The starting design is a 79-residue minibinder that lies against prefoldin subunit 1 from Claviceps, pairing its first strand with a strand of the target. All structures and binding outcomes described here are computed; none comes from an experiment.

Target sequence: MSIPNEALHKLAREIETQAVAAQQQIGVTRSQIAAKQREQRLARLTLNELGSLPNEVVTYEGVGKMFASLPLPLLRLKLEEQTKNLDTDVEHLTQRLLYLETTHNNSRDHIEKILRTR

Starting design: GKRALVFIFKDGDDTEIFIFEADADNPEAMRILDRIEEAVEDFNAGRISEDEFRRRLRELGAELEKAMGEPAFKILSNQ

The predicted pose of the binder on its target:
């Protein structure tokens, strides 16, 4: 018979649903950033290892179901371009993460005010 | 001089890079690098699987280090 109790239970379920959804999106975005940063570290480590090698060195890259040779200078350029693209990706994902975290915190603060004022 | 072979394996988001490096004046090491190149030809021809190719590379890397008497084989990964 308590309509305020029903409204409070509905609001509590809504808060829980929103919190779970927001945390899932935040978690996915954080995982994407971590994956990009791991790829960056590998590209940089690879460039460091390749830095002392003569340009005549043969490299092989997996292309579909086989390996094809690639001149070392072209591999270096490819890795450098990859690193720049990963920088851009991480920047965009970091901005998305900030947006998601800010939006989630603002929504939670608003709901807490509603619950507190009754 | 130096001779080296670099292999880039990609499986979805996972990347492994095999690097073999040897002194060009070490005949045993040069024969091992030739065997590594034969292994890539075997893989490209479909005679061995990718898993077998990786296994052969690891075995030959260990043989290379033994022939060189020092580190000569490295695997880099984004794991």

Binder Val6 and Ile8 form backbone hydrogen bonds along target Val58, Tyr60 and Gly62. Binder Phe7, Phe9, Val40, Phe43, Asn44 and Phe53 gather around target Phe67. The binder's second and third strands rest on a target helix carrying Leu42, Thr46 and Glu49, where binder Lys74 forms a salt bridge with Glu49.

What do the binder mutations Ile8→Met/Ile17→Asp/Glu21→Tyr do to this design? They make it a poorer predicted binder. Met8 loses the backbone bond to target Gly62, while Asp17 and Tyr21 gain hydrogen bonds to target Thr46 and Glu49, respectively. Those gains may not repay the cost of placing a charged aspartate against nonpolar target Leu42.

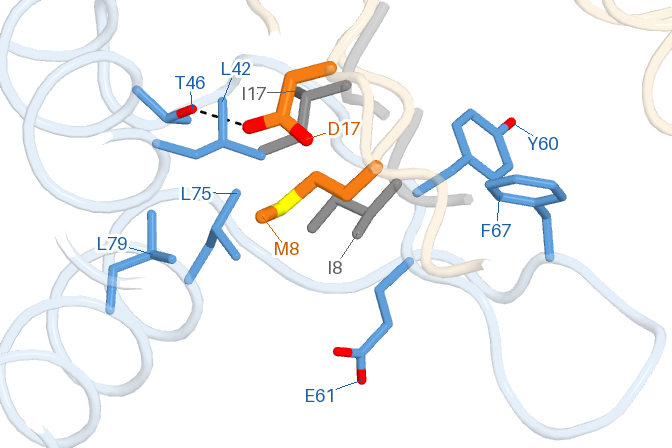
Ile8→Met and Ile17→Asp, with old side chains gray, new ones orange, and target residues including Leu42, Thr46, Tyr60 and Leu75 blue. The close-ups each come from a single predicted structure, whose polar contacts are dashed; a bond that most other predictions lack is treated as absent in the text.

How does Ala4→Val/Phe9→Tyr/Lys10→Arg compare with the start? Predicted affinity is lower. Val4 still meets target Leu53 and Val57, Tyr9 stays on target Phe67, and Arg10 only grazes the target. Binder Glu21 leaves target Leu53, but such modest changes offer no clear explanation.

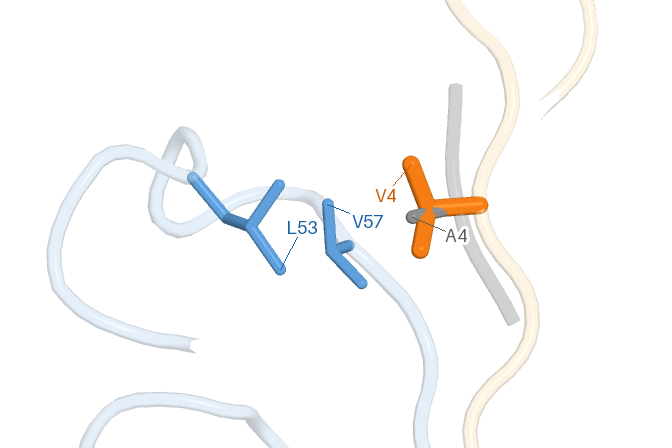
Ala4→Val beside target Leu53 and Val57.

What follows from Ala4→Tyr/Phe9→His/Glu21→Asp? This variant is expected to be a weaker binder. Tyr4 extends to target Pro54, but the shorter Asp21 no longer reaches target Leu53, and binder Val6 loses its backbone bond to target Val58. His9 also gives target Phe67 a more polar partner, which may suit it less.

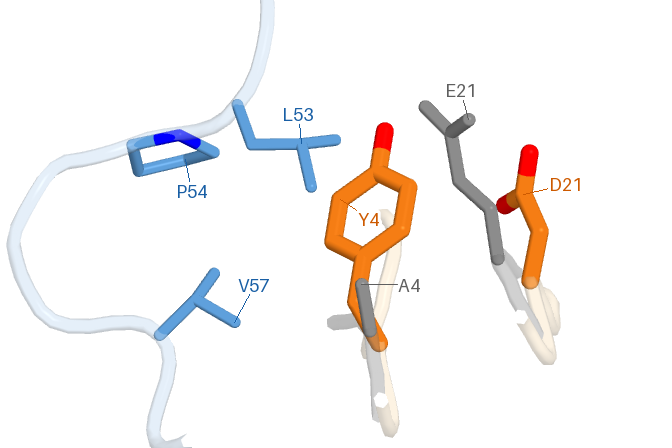
Ala4→Tyr and Glu21→Asp with target Leu53, Pro54 and Val57.

How does Ile17→Met/Glu37→Val/Ser77→Val fare? It is computed to be strongly unfavorable. Previously, Ile17 lay against target Leu42 and Thr46, and Glu37 made a hydrogen bond to target Tyr60 that a valine side chain cannot form. The variant cannot be placed reliably on the target, so the cause remains uncertain.

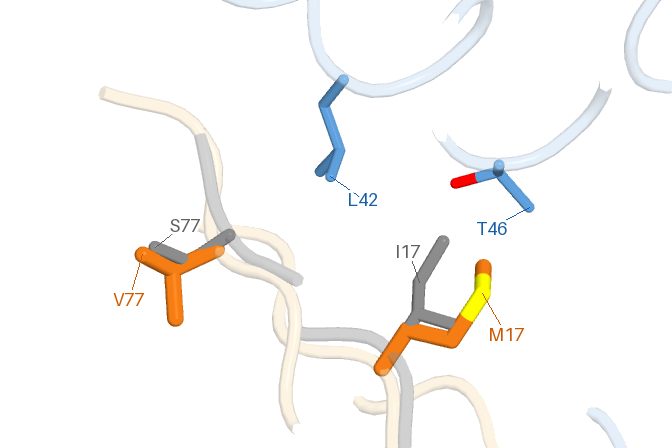
Ile17→Met and Ser77→Val with target Leu42 and Thr46.

What happens with Leu5→Glu/Ala24→Lys/Leu76→Phe? Predicted affinity is much lower. Position 76 shifts from target Thr46 to Glu49, and the backbone bond to target Val58 disappears, as does binder Val40's contact with target Tyr60. Lys24 makes no lasting contact, leaving the bulky Phe76 or the charge of Glu5 in the pairing strand as likelier causes.

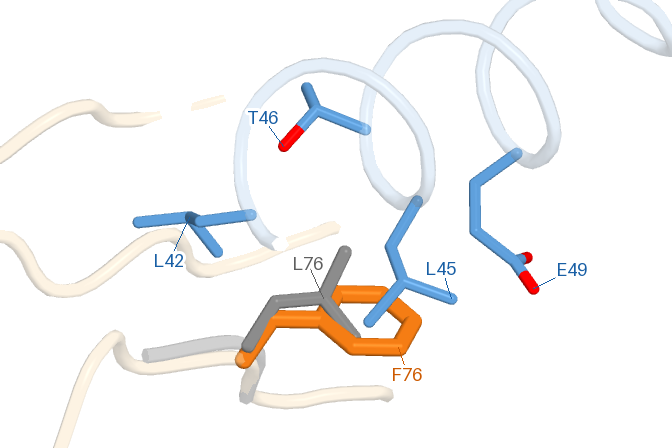
Leu76→Phe with target Leu42, Leu45, Thr46 and Glu49.

What is the effect of Phe7→Met/Ile17→Val/Ile19→Lys? Predicted affinity is about the same, and the start remains the best design so far. Met7 keeps target Tyr60 but gives up Phe67, Val17 preserves isoleucine's contacts, and Lys19 adds a salt bridge to target Glu49. Gain and loss may cancel.

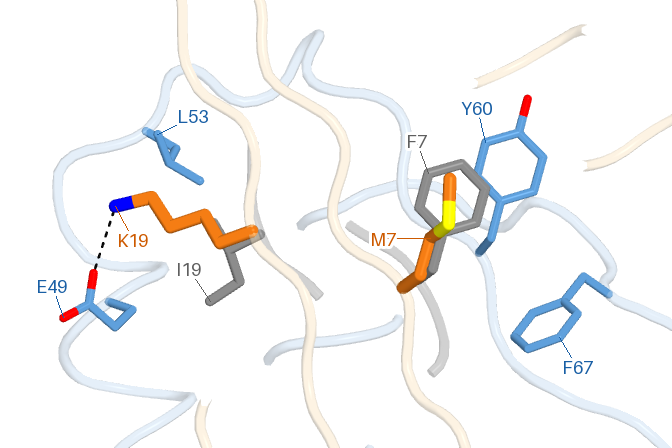
Ile19→Lys and Phe7→Met with target Glu49, Leu53, Tyr60 and Phe67.

Where does Ala4→Met/Phe43→His/Lys74→Glu lead? It gives a far poorer predicted binder, with no dependable model of the complex. Lys74 had paired with target Glu49, so a glutamate there may be repelled. Histidine may also replace Phe43 poorly against target Met66 and Phe67, though this round cannot separate the effects.

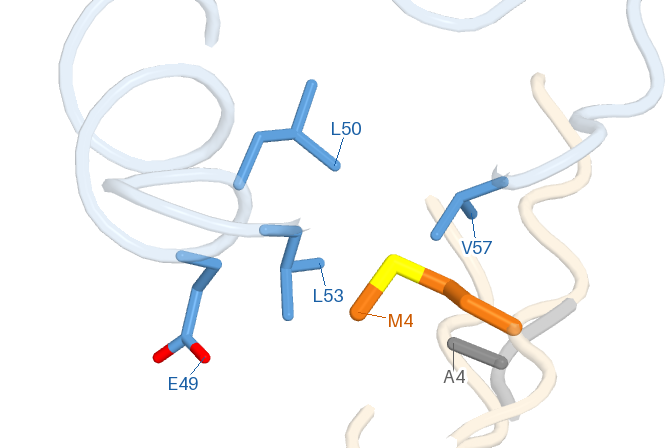
Ala4→Met with target Glu49, Leu50, Leu53 and Val57.

How does the design respond to Lys2→Ala/Leu5→Ile/Phe7→Ala? It is expected to bind about as well, and the mutations are not kept. Ala7 gives up most of the ring's contact with target Tyr60 and Phe67, while Ile5 settles against Tyr60, perhaps compensating. Position 2 remains peripheral.

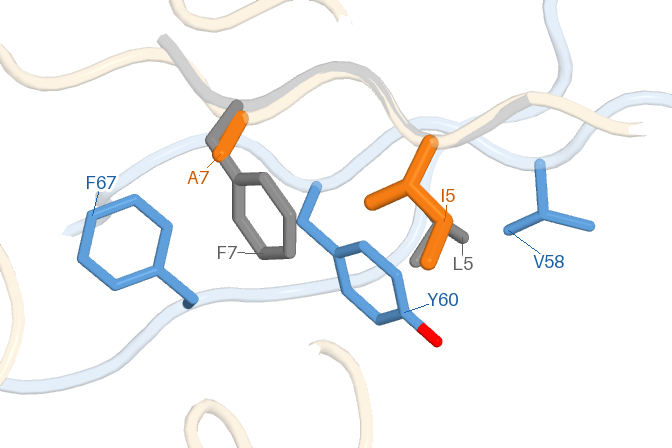
Leu5→Ile and Phe7→Ala with target Val58, Tyr60 and Phe67.

What comes of Thr15→Phe/Phe53→Leu/Leu76→Phe? The result is expected to be a much weaker binder. Phe15 adds contact with target Glu39, and binder Leu53 still meets target Phe67. Phe76 again moves onto target Glu49, while binder Ile19 and Lys74 lose their packing there and the backbone bond to target Val58 breaks. The recurrence suggests that a ring at 76 crowds this surface, although neither round isolates it.

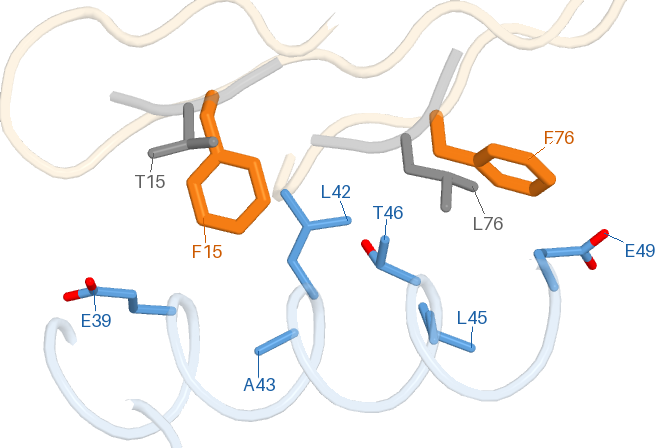
Leu76→Phe and Thr15→Phe with target residues including Glu39, Leu42, Thr46 and Glu49.

What does Ile8→Leu/Glu50→Phe/Lys66→Ala do? The set is computed to be roughly neutral, so the start is retained. Leu8 loses the backbone bond to target Gly62 and the contacts with target Glu61 and Leu75. Phe50 joins the cluster around target Phe67, possibly offsetting this, while Ala66 stays off the interface.

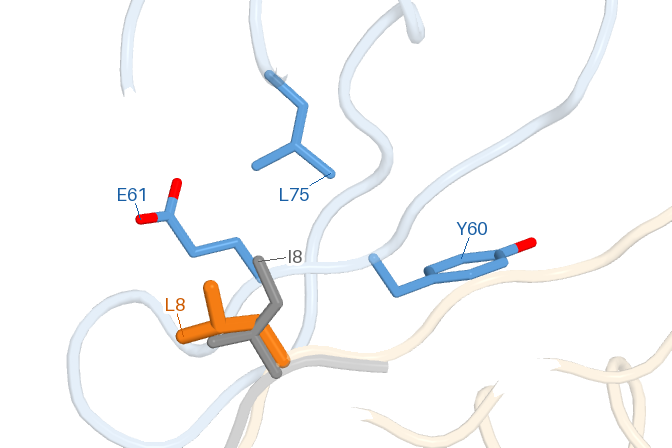
Ile8→Leu with target Tyr60, Glu61 and Leu75.

How does Ile17→Val/Val40→Leu/Phe43→Tyr turn out? Predicted affinity is higher, and this becomes the best design so far. Tyr43 keeps the ring against target Lys65, Met66 and Phe67 and adds a hydrogen bond to the Lys65 backbone. The larger Leu40 may fill the space by target Tyr60 and Phe67 more fully than valine. Either could outweigh Val17's lost contact with target Leu42 and the lost backbone bond to target Val58.

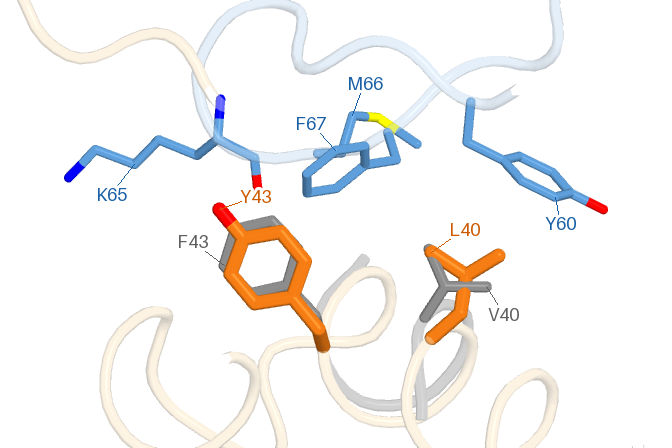
Phe43→Tyr and Val40→Leu with target Tyr60, Lys65, Met66 and Phe67.

What happens when Lys10→Arg/Asp14→Leu/Leu33→Met is added to that design? It yields a better predicted binder, and all three mutations are carried forward. Arg10 keeps the salt bridge to target Glu61 and adds a hydrogen bond to target Gln82, though it remains near the like charge of target Lys78. Where Asp14 had no stable contact, Leu14 lies against target Leu42 and Ala43, and its backbone hydrogen-bonds to target Glu39. Met33 is off the interface, so the gain plausibly comes from one or both of the others.

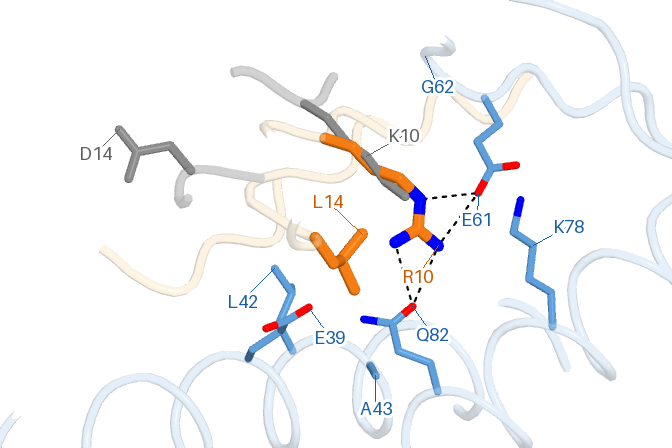
Lys10→Arg and Asp14→Leu with target residues including Glu39, Leu42, Ala43, Glu61 and Gln82.

How does Lys2→Arg/Arg54→Lys/Ala72→Ser compare with the best design so far? Predicted affinity is essentially unchanged, and the set is dropped. None of these positions holds a lasting contact with the target before or after, which probably explains why.

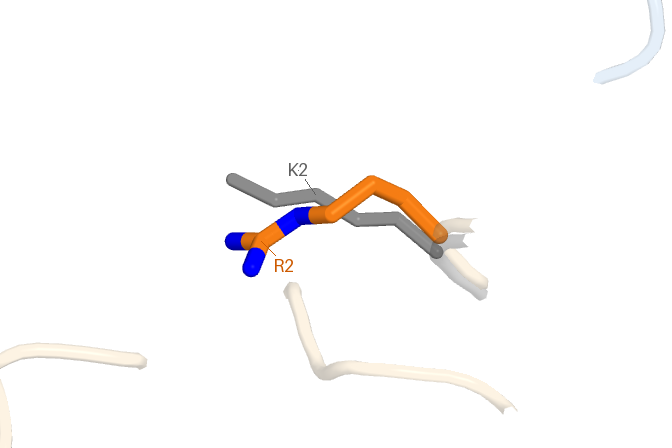
Lys2→Arg, with no target residue near enough to be drawn.

What results from Phe7→Glu/Thr15→Asp/Glu16→Leu? The combination is computed to be unfavorable. Glu7 stays on target Tyr60 but leaves Phe67, and binder Leu14 loses its bond to target Glu39. Positions 15 and 16 still only brush target Leu42. Since methionine and alanine were tolerated at 7, a charge in this aromatic patch may matter more than the missing ring.

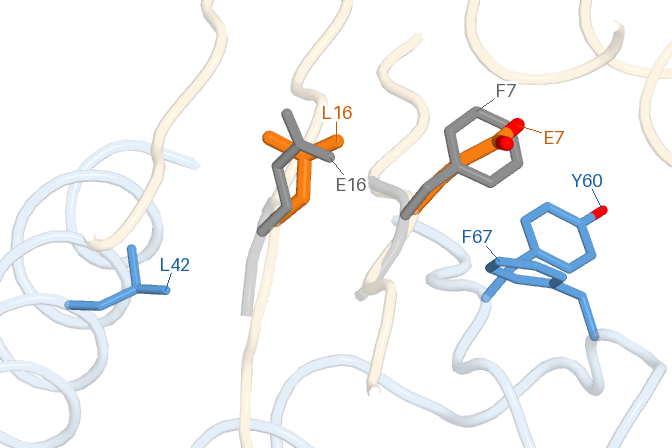
Phe7→Glu and Glu16→Leu with target Leu42, Tyr60 and Phe67.

How does Val6→Glu/Phe7→His/Phe9→Arg affect the design? Predicted affinity is far lower. Backbone pairing with target Tyr60 passes from binder positions 6 and 8 to His7, and Arg9 leaves target Phe67 for a hydrogen bond with target Gln82. The strand appears to slip out of register, probably because its new polar side chains fit the nonpolar surface poorly.

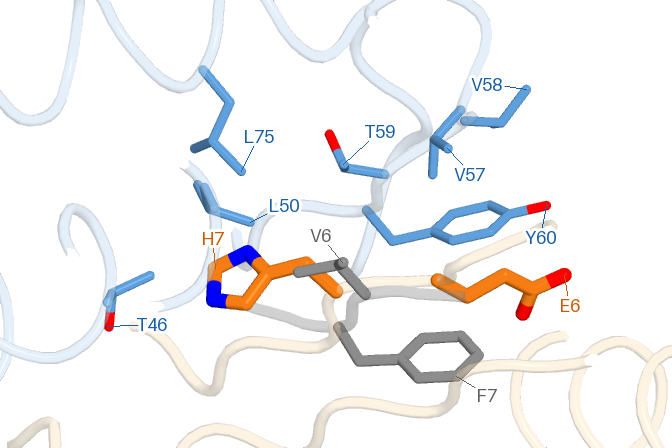
Phe7→His and Val6→Glu with target residues including Leu50, Val58, Thr59, Tyr60 and Leu75.

What about Leu5→Val/Asp13→Glu/Lys74→Asn? This is a comparable predicted binder and is not adopted. Val5 gains contact with target Tyr60, and Glu13, like aspartate, sits near the negative charge of target Glu39. Asn74 gives up the salt bridge to target Glu49, and binder Leu14 loses its bond to Glu39, suggesting that neither interaction is essential.

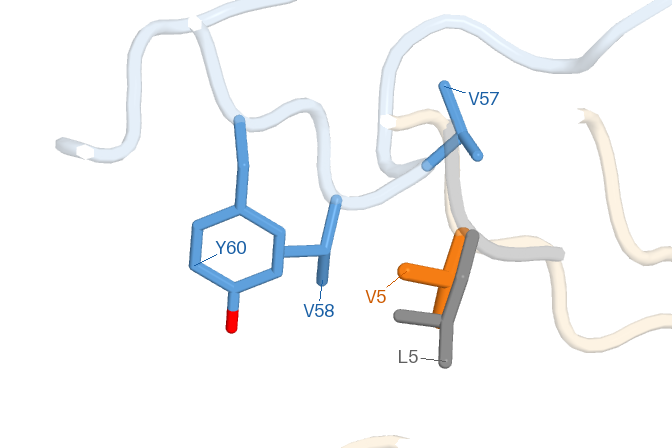
Leu5→Val with target Val57, Val58 and Tyr60.

How does Phe7→Ser/Asp13→Glu/Glu21→Ser perform? It is expected to be a weaker binder. Ser7 scarcely reaches target Tyr60 and Phe67, and Ser21 loses target Leu53. Glu13 and the loss of binder Leu14's hydrogen bond also occur in the preceding neutral round, which points toward the serines.

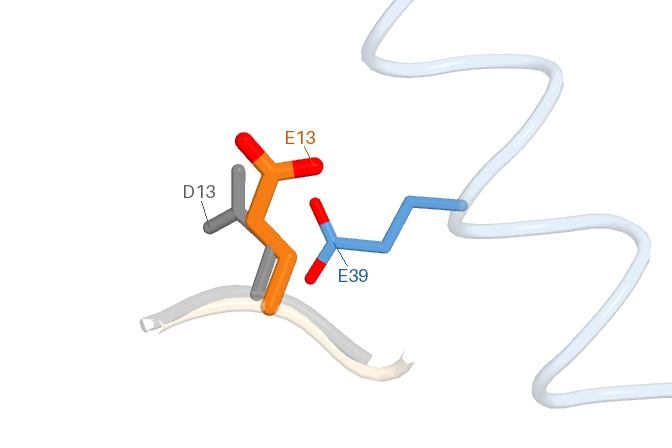
Asp13→Glu beside target Glu39.

The best design overall combines Ile17→Val/Val40→Leu/Phe43→Tyr with Lys10→Arg/Asp14→Leu/Leu33→Met. It is a far better predicted binder than the start, and its interface is modelled with confidence.

Final design: GKRALVFIFRDGDLTEVFIFEADADNPEAMRIMDRIEEALEDYNAGRISEDEFRRRLRELGAELEKAMGEPAFKILSNQ

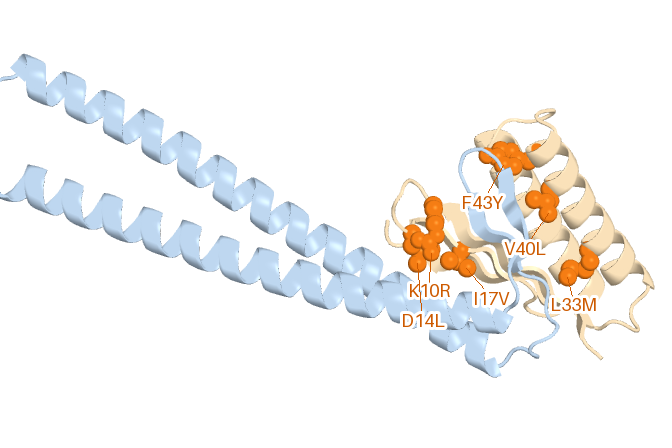
The whole final complex, with the target pale blue, the binder pale orange, and side chains that differ from the start as orange spheres.

Against this target, the predictions favor a nonpolar binder strand at positions 6 to 9, with Val6 and Ile8 pairing along target Val58 to Gly62. They favor hydrophobic side chains at binder positions 7, 9, 40 and 53 around the aromatic patch of target Tyr60 and Phe67, with binder Tyr43 and Asn44 hydrogen-bonding to the neighboring target backbone. The preferred design also places Arg10 by target Glu61 and Gln82, and covers the target helix from Leu42 to Glu49 with aliphatic side chains at 14, 17, 19 and 76, although lysine is tolerated at 19.

The predictions disfavor sets that put polar or charged residues at binder positions 6, 7 or 9, aspartate at 17, a shorter side chain at 21, glutamate at 74 or phenylalanine at 76. Because every mutation comes with others, each of these preferences is an inference.